# Shaping a minibinder against a bacterial DUF6883 domain-containing protein

The target was a bacterial DUF6883 domain-containing protein, possibly just one domain of it.

Target sequence: MKLPNAEQLVVGREKIEDYLLNPTHRYGASKAHCFGQFGFRAEHWELLAQSLREHGQLHEVTKVKQSVFGPRYEVDGTLPAPDGRTPRVRTVWQHDRGQQLAPRLVTAYPLEEVEP

Starting binder: MKELKKLIKLLEKYVKKGIITFKEMEEIVNAYLDAFGKEENEELLYDGKKAKILYYDKFVEGLVVRVIDENGNESTVEALADELEELQ

Predicted starting complex, target first:
Amino acid sequence: MKLPNAEQLVVGREKIEDYLLNPTHRYGASKAHCFGQFGFRAEHWELLAQSLREHGQLHEVTKVKQSVFGPRYEVDGTLPAPDGRTPRVRTVWQHDRGQQLAPRLVTAYPLEEVEP
Amino acid sequence: MKELKKLIKLLEKYVKKGIITFKEMEEIVNAYLDAFGKEENEELLYDGKKAKILYYDKFVEGLVVRVIDENGNESTVEALADELEELQ
């Protein structure tokens, strides 16, 4: 199955700038190094945001968890990167039941060790 | 672990209602873990593997958890509280 309303997925700027591409974030720093090695840059946060939306549109849901907010989805698949590589990535989406038409990005991380 | 799950469920409801932010939830959960983390971390499992809660993270909107498999290999996972179980 695919994410509901996948053409309208939401990726917040703060998830990119303050977390996934923030080399000083306690937990996100390793993710920032990884995504940065594939060519993603915080000053062009829109590129990672768009790639993550396309990832959620293209690939199938691999896991559904229930939360007080609604269903939380995991999506696994390749993420095309600016340097031409396509690392496998998991994206995680929260669908806020009764508030939003489409899921919003919660987090993302690489699935396999891939040499840059 | 029952007490941490109760706290998280309550705070998630307040976040959903707009009463607090995920930043405030992060501060509250981590203060709780600083005070009672040893008790909450006794004999935890994630997907059948030994687990230790490191902290709550507002961007993950969940727990950052260290997992050790039967070979001693460590990994870090992003988990909802309900994915953690106590070893009986």

All structures and binding effects here were computed, not measured.

## 1. K16R+E61D+E78Q

Per the model, binding after K16R+E61D+E78Q fell far below the starting design, which remained the baseline. Binder Glu61 had formed salt bridges with target Lys15, Arg72 and Arg104, and the shorter Asp no longer reached Lys15. Neutral Gln78 gave up a salt bridge to target Lys31 and hydrogen bonds to Tyr27 and Thr107, while Arg16 lost a hydrogen bond to the target's Val68 backbone. Poorer charge pairing probably hurt, though no replacement was tested alone.

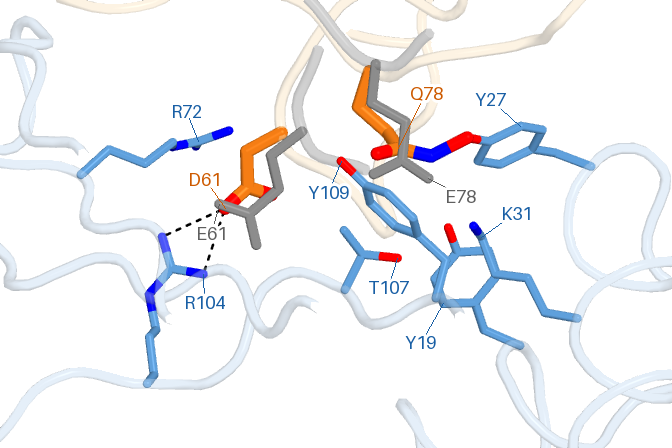
E78Q and E61D (old side chains gray, new orange) beside target residues in blue, including Tyr27, Lys31, Arg72 and Arg104. Each close-up shows one of several predicted models, with close polar atoms joined by dashes; the description keeps to bonds found in a majority of the models.

## 2. K13I+V15L

Checked in silico, K13I+V15L looked like a wash and was not kept. In the binder's first helix, Lys13 had only grazed target Val68, and Ile made no lasting contact. Leu15 rested against target Phe69 as Val had, although binder Glu12 and Lys16 slipped off that ring.

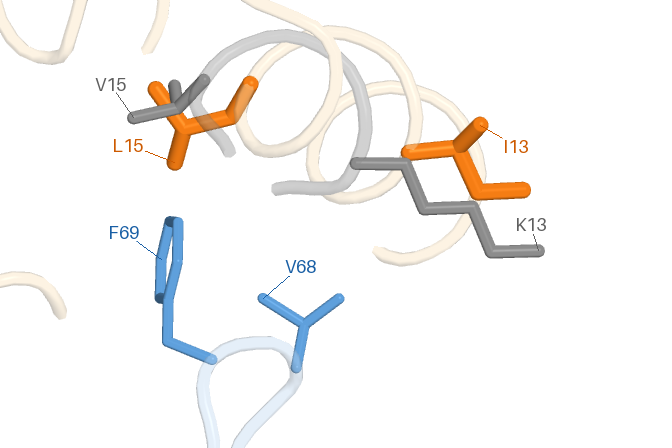
V15L and K13I near target Val68 and Phe69.

## 3. E12V+V77L

With E12V+V77L installed, the binder was predicted to be inferior, so the baseline stood. Val12 covered target Val68 and Phe69 as Glu had, and Leu77, in the fourth strand, merely brushed target Tyr27. The cost may have been indirect: binder Val15 left target Phe69, and binder Lys16 lost its hydrogen bond to target Val68.

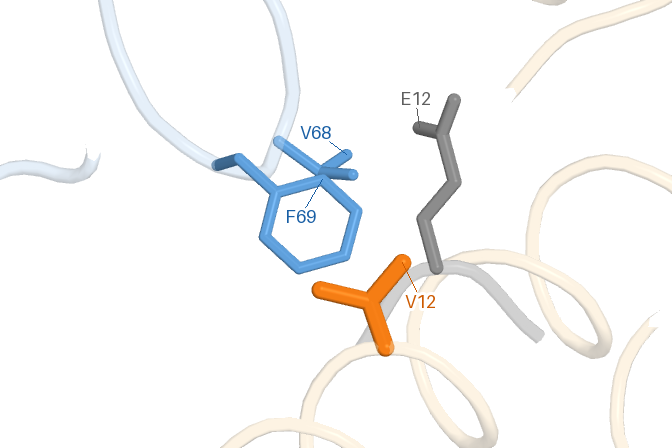
E12V beside target Val68 and Phe69.

## 4. K13E+K16F

Modelled binding moved upward after K13E+K16F, making this mutant the baseline. Phe16 gave up the lysine's contacts with target Val68 and lay against Phe69 and Arg97. An aromatic ring suits both neighbors, and shedding positive charge near an arginine may also have helped. Glu13 hardly touched the target, but the two contributions were not separated.

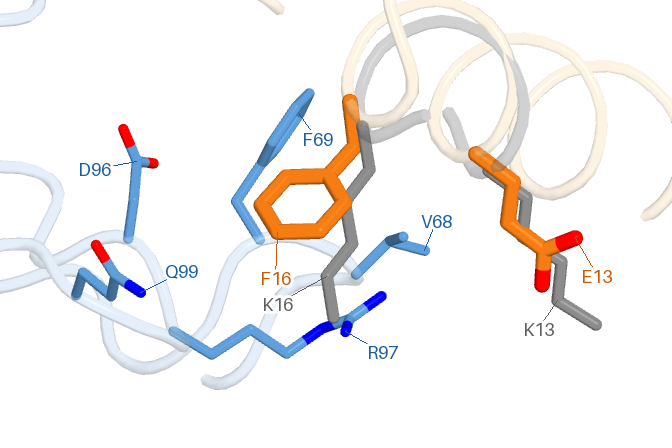
K16F and K13E with target Val68, Phe69, Asp96, Arg97 and Gln99.

## 5. F59D+L80M

The computed check on F59D+L80M came out about even, leaving the baseline unchanged. In a binder loop, Asp59 traded the phenylalanine's packing against target Glu14 and Asp18 for a hydrogen bond to His25. Met80, in another loop, reached target Ser67 as well as Lys65. These gains may have been offset by binder Val60 losing its backbone hydrogen bond to target Arg72.

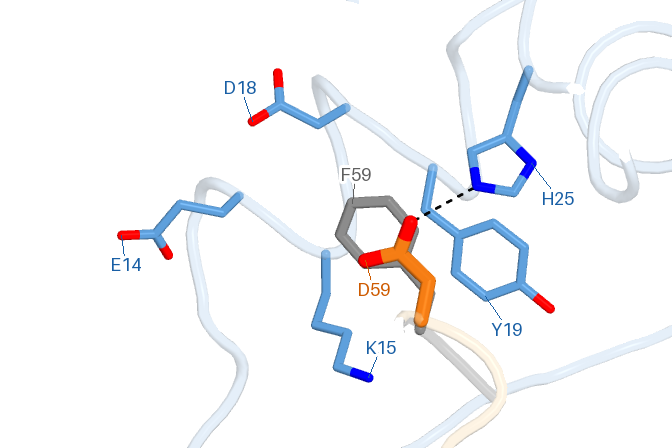
F59D among target Glu14, Lys15, Asp18, Tyr19 and His25.

## 6. F59D+L80M+E83D

F59D+L80M+E83D gave a binder predicted to be superior, and all three replacements were carried forward. Asp59 and Met80 behaved as in the previous mutant, so the difference came from E83D, at least in their company. This shorter loop residue kept its salt bridge to target Lys65 and lost the one to Lys63, which does not explain the gain.

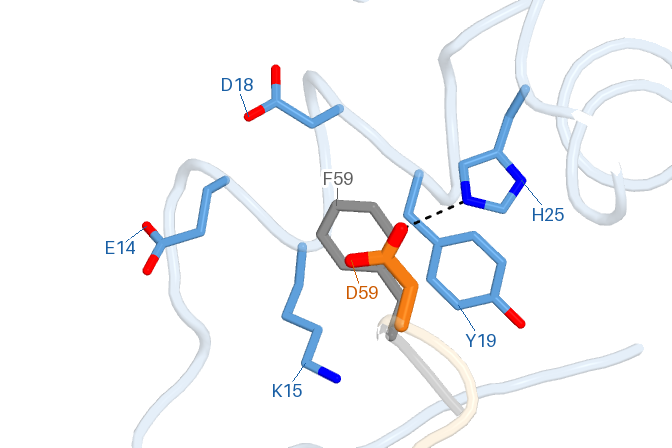
F59D in this mutant, with target Lys15, Tyr19, His25 and their neighbors.

## 7. E61D+E78D

After E61D+E78D, predicted binding moved downward, and the baseline stayed. Both strand positions kept their charge but became one carbon shorter. Asp61 lost target Lys15, Val106 and the backbone hydrogen bond to Arg72. Asp78 held target Tyr27 but lost Lys31, Thr107 and Tyr109. Reach apparently mattered as well as charge.

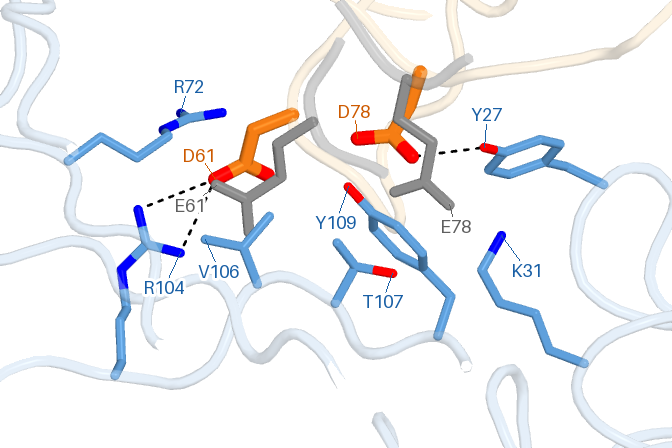
E78D and E61D with target residues including Tyr27, Lys31, Arg72 and Arg104.

## 8. E12Y+E61R

In silico, E12Y+E61R looked like a major downgrade and was dropped. Arg61 found a salt bridge with target Asp96 but put positive charge beside Arg104, a likely source of repulsion. Tyr12 added contact with target Arg97, while binder Val15 and Phe16 came off target Phe69, which met binder Ile8 and Met25 instead.

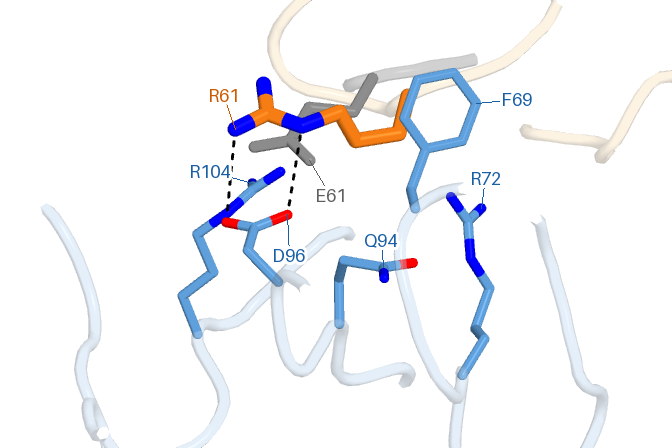
E61R with target Phe69, Arg72, Gln94, Asp96 and Arg104, the old binder laid onto the new pose.

## 9. F22S+Y55W+E78P

Carrying F22S+Y55W+E78P, the binder was expected to be weaker, and the baseline held. Ser22, in the second helix, lost the phenylalanine's contact with target Phe69. Pro78 still touched target Tyr27 and Tyr109, but its side chain could supply neither the glutamate's hydrogen bonds nor its salt bridge. Trp55 preserved packing against target Arg26 and Tyr27, making the other two likelier causes.

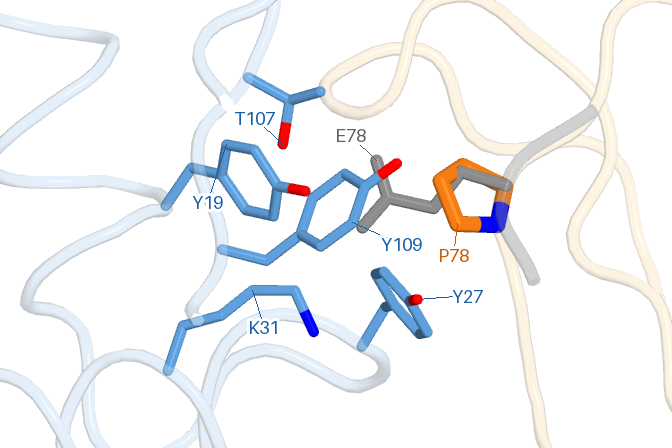
E78P beside target Tyr19, Tyr27, Lys31, Thr107 and Tyr109.

## 10. F16L+D59S+E61L

The model put binding after F16L+D59S+E61L far below the baseline, and the mutant was discarded. It could not be placed reliably on the target, leaving no new contacts to interpret. Leu61 removed the charge that had paired with target Lys15, Arg72 and Arg104, a plausible cause, although the binder's Phe16 ring and Asp59 carboxylate disappeared too.

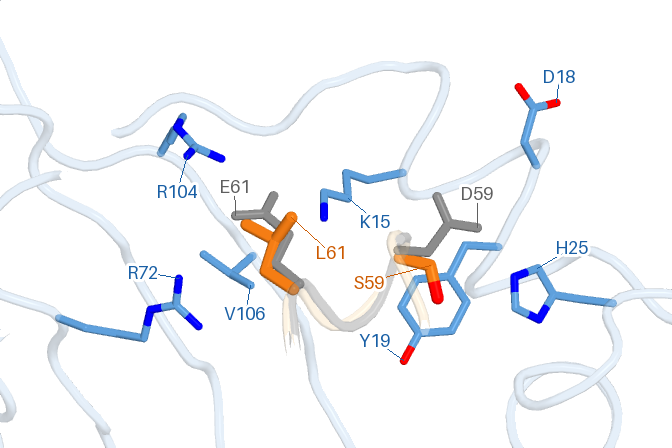
E61L and D59S laid onto the earlier design's pose, near target Lys15, His25, Arg72 and Arg104.

## 11. F22E+E78Q

Checked computationally, F22E+E78Q looked like a steep downgrade and was not kept. Glu22 lost contact with target Phe69, as Ser had. Gln78 stayed against target Tyr27, Thr107 and Tyr109, but its link to Lys31 became a hydrogen bond instead of a salt bridge. Lost aromatic packing, lost charge or both could have been responsible.

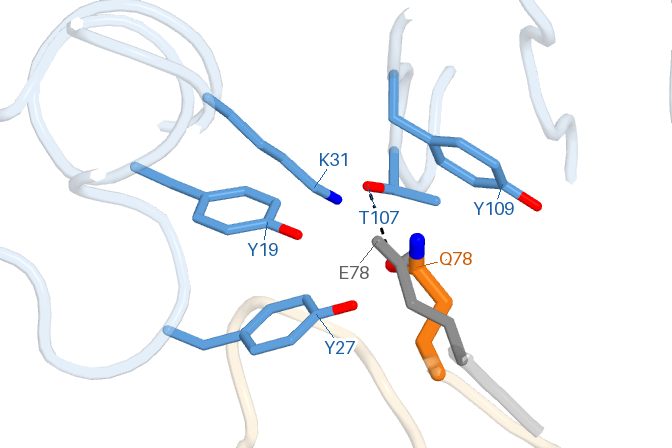
E78Q beside target Tyr19, Tyr27, Lys31, Thr107 and Tyr109.

## 12. F16N+Y55D

With F16N+Y55D in place, the binder was predicted to be far inferior, so the baseline remained. Asn16 hydrogen-bonded to target Gln99 but no longer lay against Arg97. Asp55, in the second strand, gained a salt bridge to target Arg26 and a hydrogen bond to Tyr27, while binder Val60 left that tyrosine. The new polar bonds apparently could not make up for removing the aromatic rings.

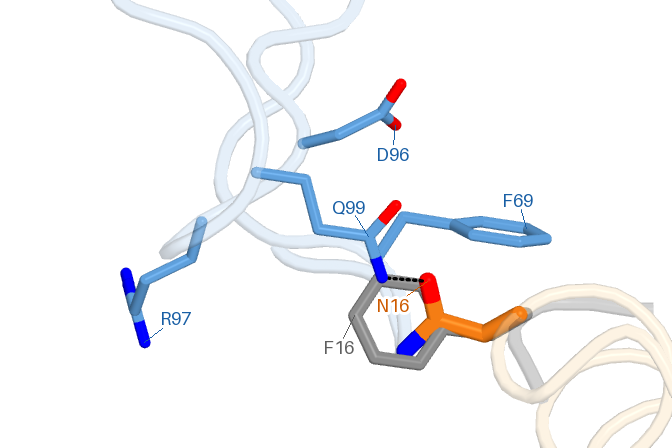
F16N with target Phe69, Asp96, Arg97 and Gln99.

## 13. M25A+D57E

Per the model, binding rose after M25A+D57E, and this became the baseline. Asp57, in the second strand, had only skimmed target His25 and Tyr27. The longer Glu packed against both, hydrogen-bonded to His25 and formed a salt bridge with target Arg26, which binder Glu26 now engaged too. Added reach was the likelier explanation, since binder position 25 made no stable contact before or after, but Ala could have helped indirectly.

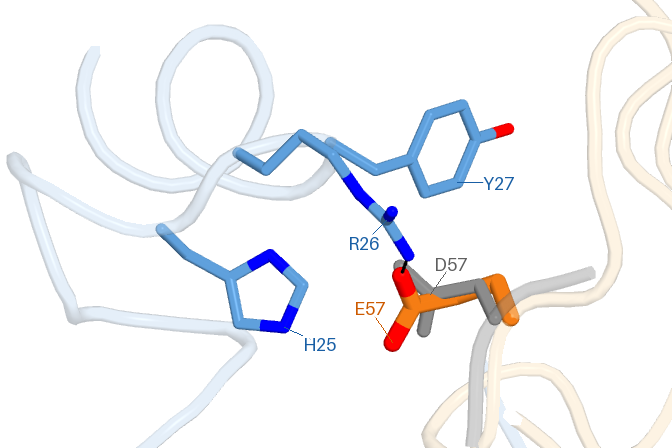
D57E beside target His25, Arg26 and Tyr27.

## 14. E12I+E57Y+M80D

The calculation showed E12I+E57Y+M80D as a large downgrade, and it was set aside. Tyr57 lost the glutamate's network, keeping only a glancing contact with target His25. Ile12 held target Phe69 but not Val68, and Asp80 exchanged packing against target Lys65 and Ser67 for a salt bridge to Lys65. Any of these losses could have contributed.

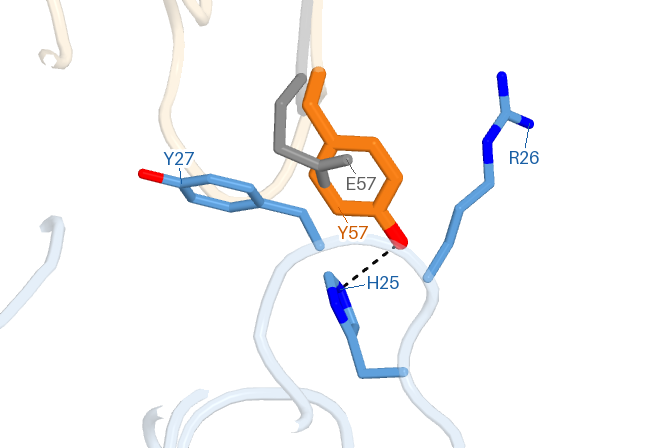
E57Y beside target His25, Arg26 and Tyr27.

## 15. D59Q+V60Y+E78L

D59Q+V60Y+E78L made a much poorer binder by prediction, and the baseline stood. Leu78 lost the glutamate's polar bonds and scarcely reached target Thr107. Gln59 dropped the hydrogen bond to target His25, and bulky Tyr60 sat against target Thr107 instead of Tyr27. Binder Glu26 and Glu57 also let go of target Arg26, suggesting a wider disturbance.

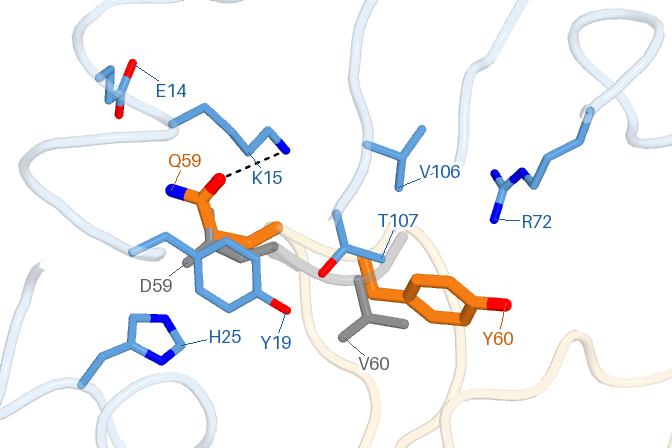
D59Q and V60Y with target residues including Lys15, Tyr19, His25, Arg72 and Thr107.

## 16. E12F+V60A

Modelled binding dropped sharply after E12F+V60A, and neither replacement was kept. Phe12 still touched target Val68 and Phe69, and Ala60 still touched target Tyr27. Binder Glu26 lost its salt bridge to target Arg26, and alanine offers less packing surface than valine, but the contacts did not explain so large a drop.

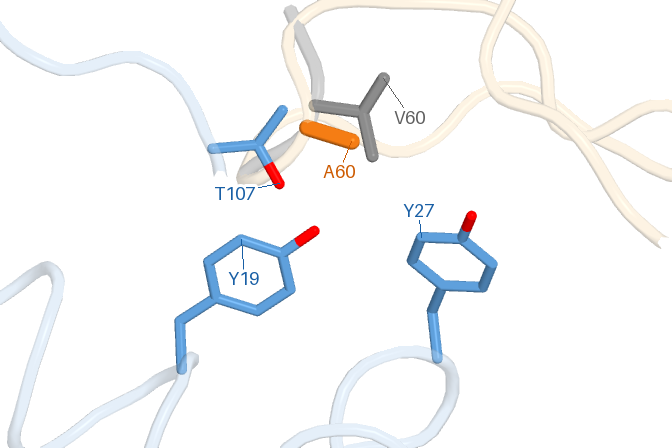
V60A near target Tyr19, Tyr27 and Thr107.

## The resulting design and what the target favors

The best design was mutant 13, carrying K13E+K16F+M25A+D57E+F59D+L80M+E83D, and it was predicted to bind far better than the start.

Final binder: MKELKKLIKLLEEYVFKGIITFKEAEEIVNAYLDAFGKEENEELLYDGKKAKILYYEKDVEGLVVRVIDENGNESTVEAMADDLEELQ

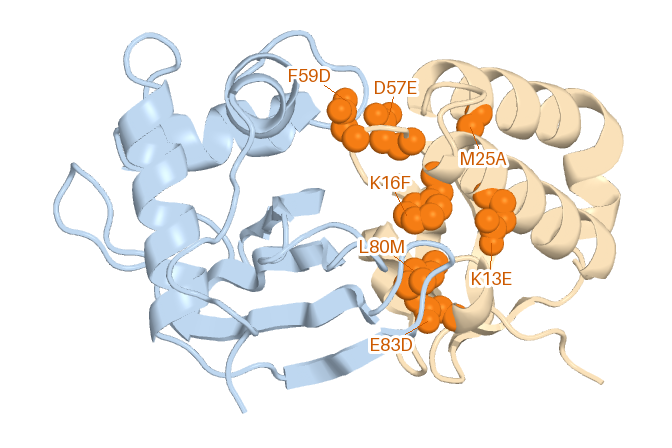
The final complex, target pale blue and binder pale orange, with side chains that differ from the start as orange spheres.

The predictions favored long acidic side chains on the binder's strands: Glu61 for target Lys15, Arg72 and Arg104, Glu78 for target Tyr27, Lys31 and Thr107, and Glu57 for target His25 and Arg26. In the loops, shorter Asp59 and Asp83 were favored together with Met80, the first meeting target His25 and the others target Lys65.

They also favored aromatic and nonpolar packing against the target's loops, with binder Val15, Phe16 and Phe22 around target Phe69, and binder Tyr55, Val60 and Val64 against target Tyr27.

Because replacements came in groups, the warnings are inferences. The predictions argued against shortening or neutralizing binder Glu61 or Glu78, putting positive charge at 61, or trading Phe16 or Phe22 for polar residues. Every mutant that changed binder Val60, or gave position 12 a hydrophobic or aromatic side chain in place of Glu, was also predicted to bind worse.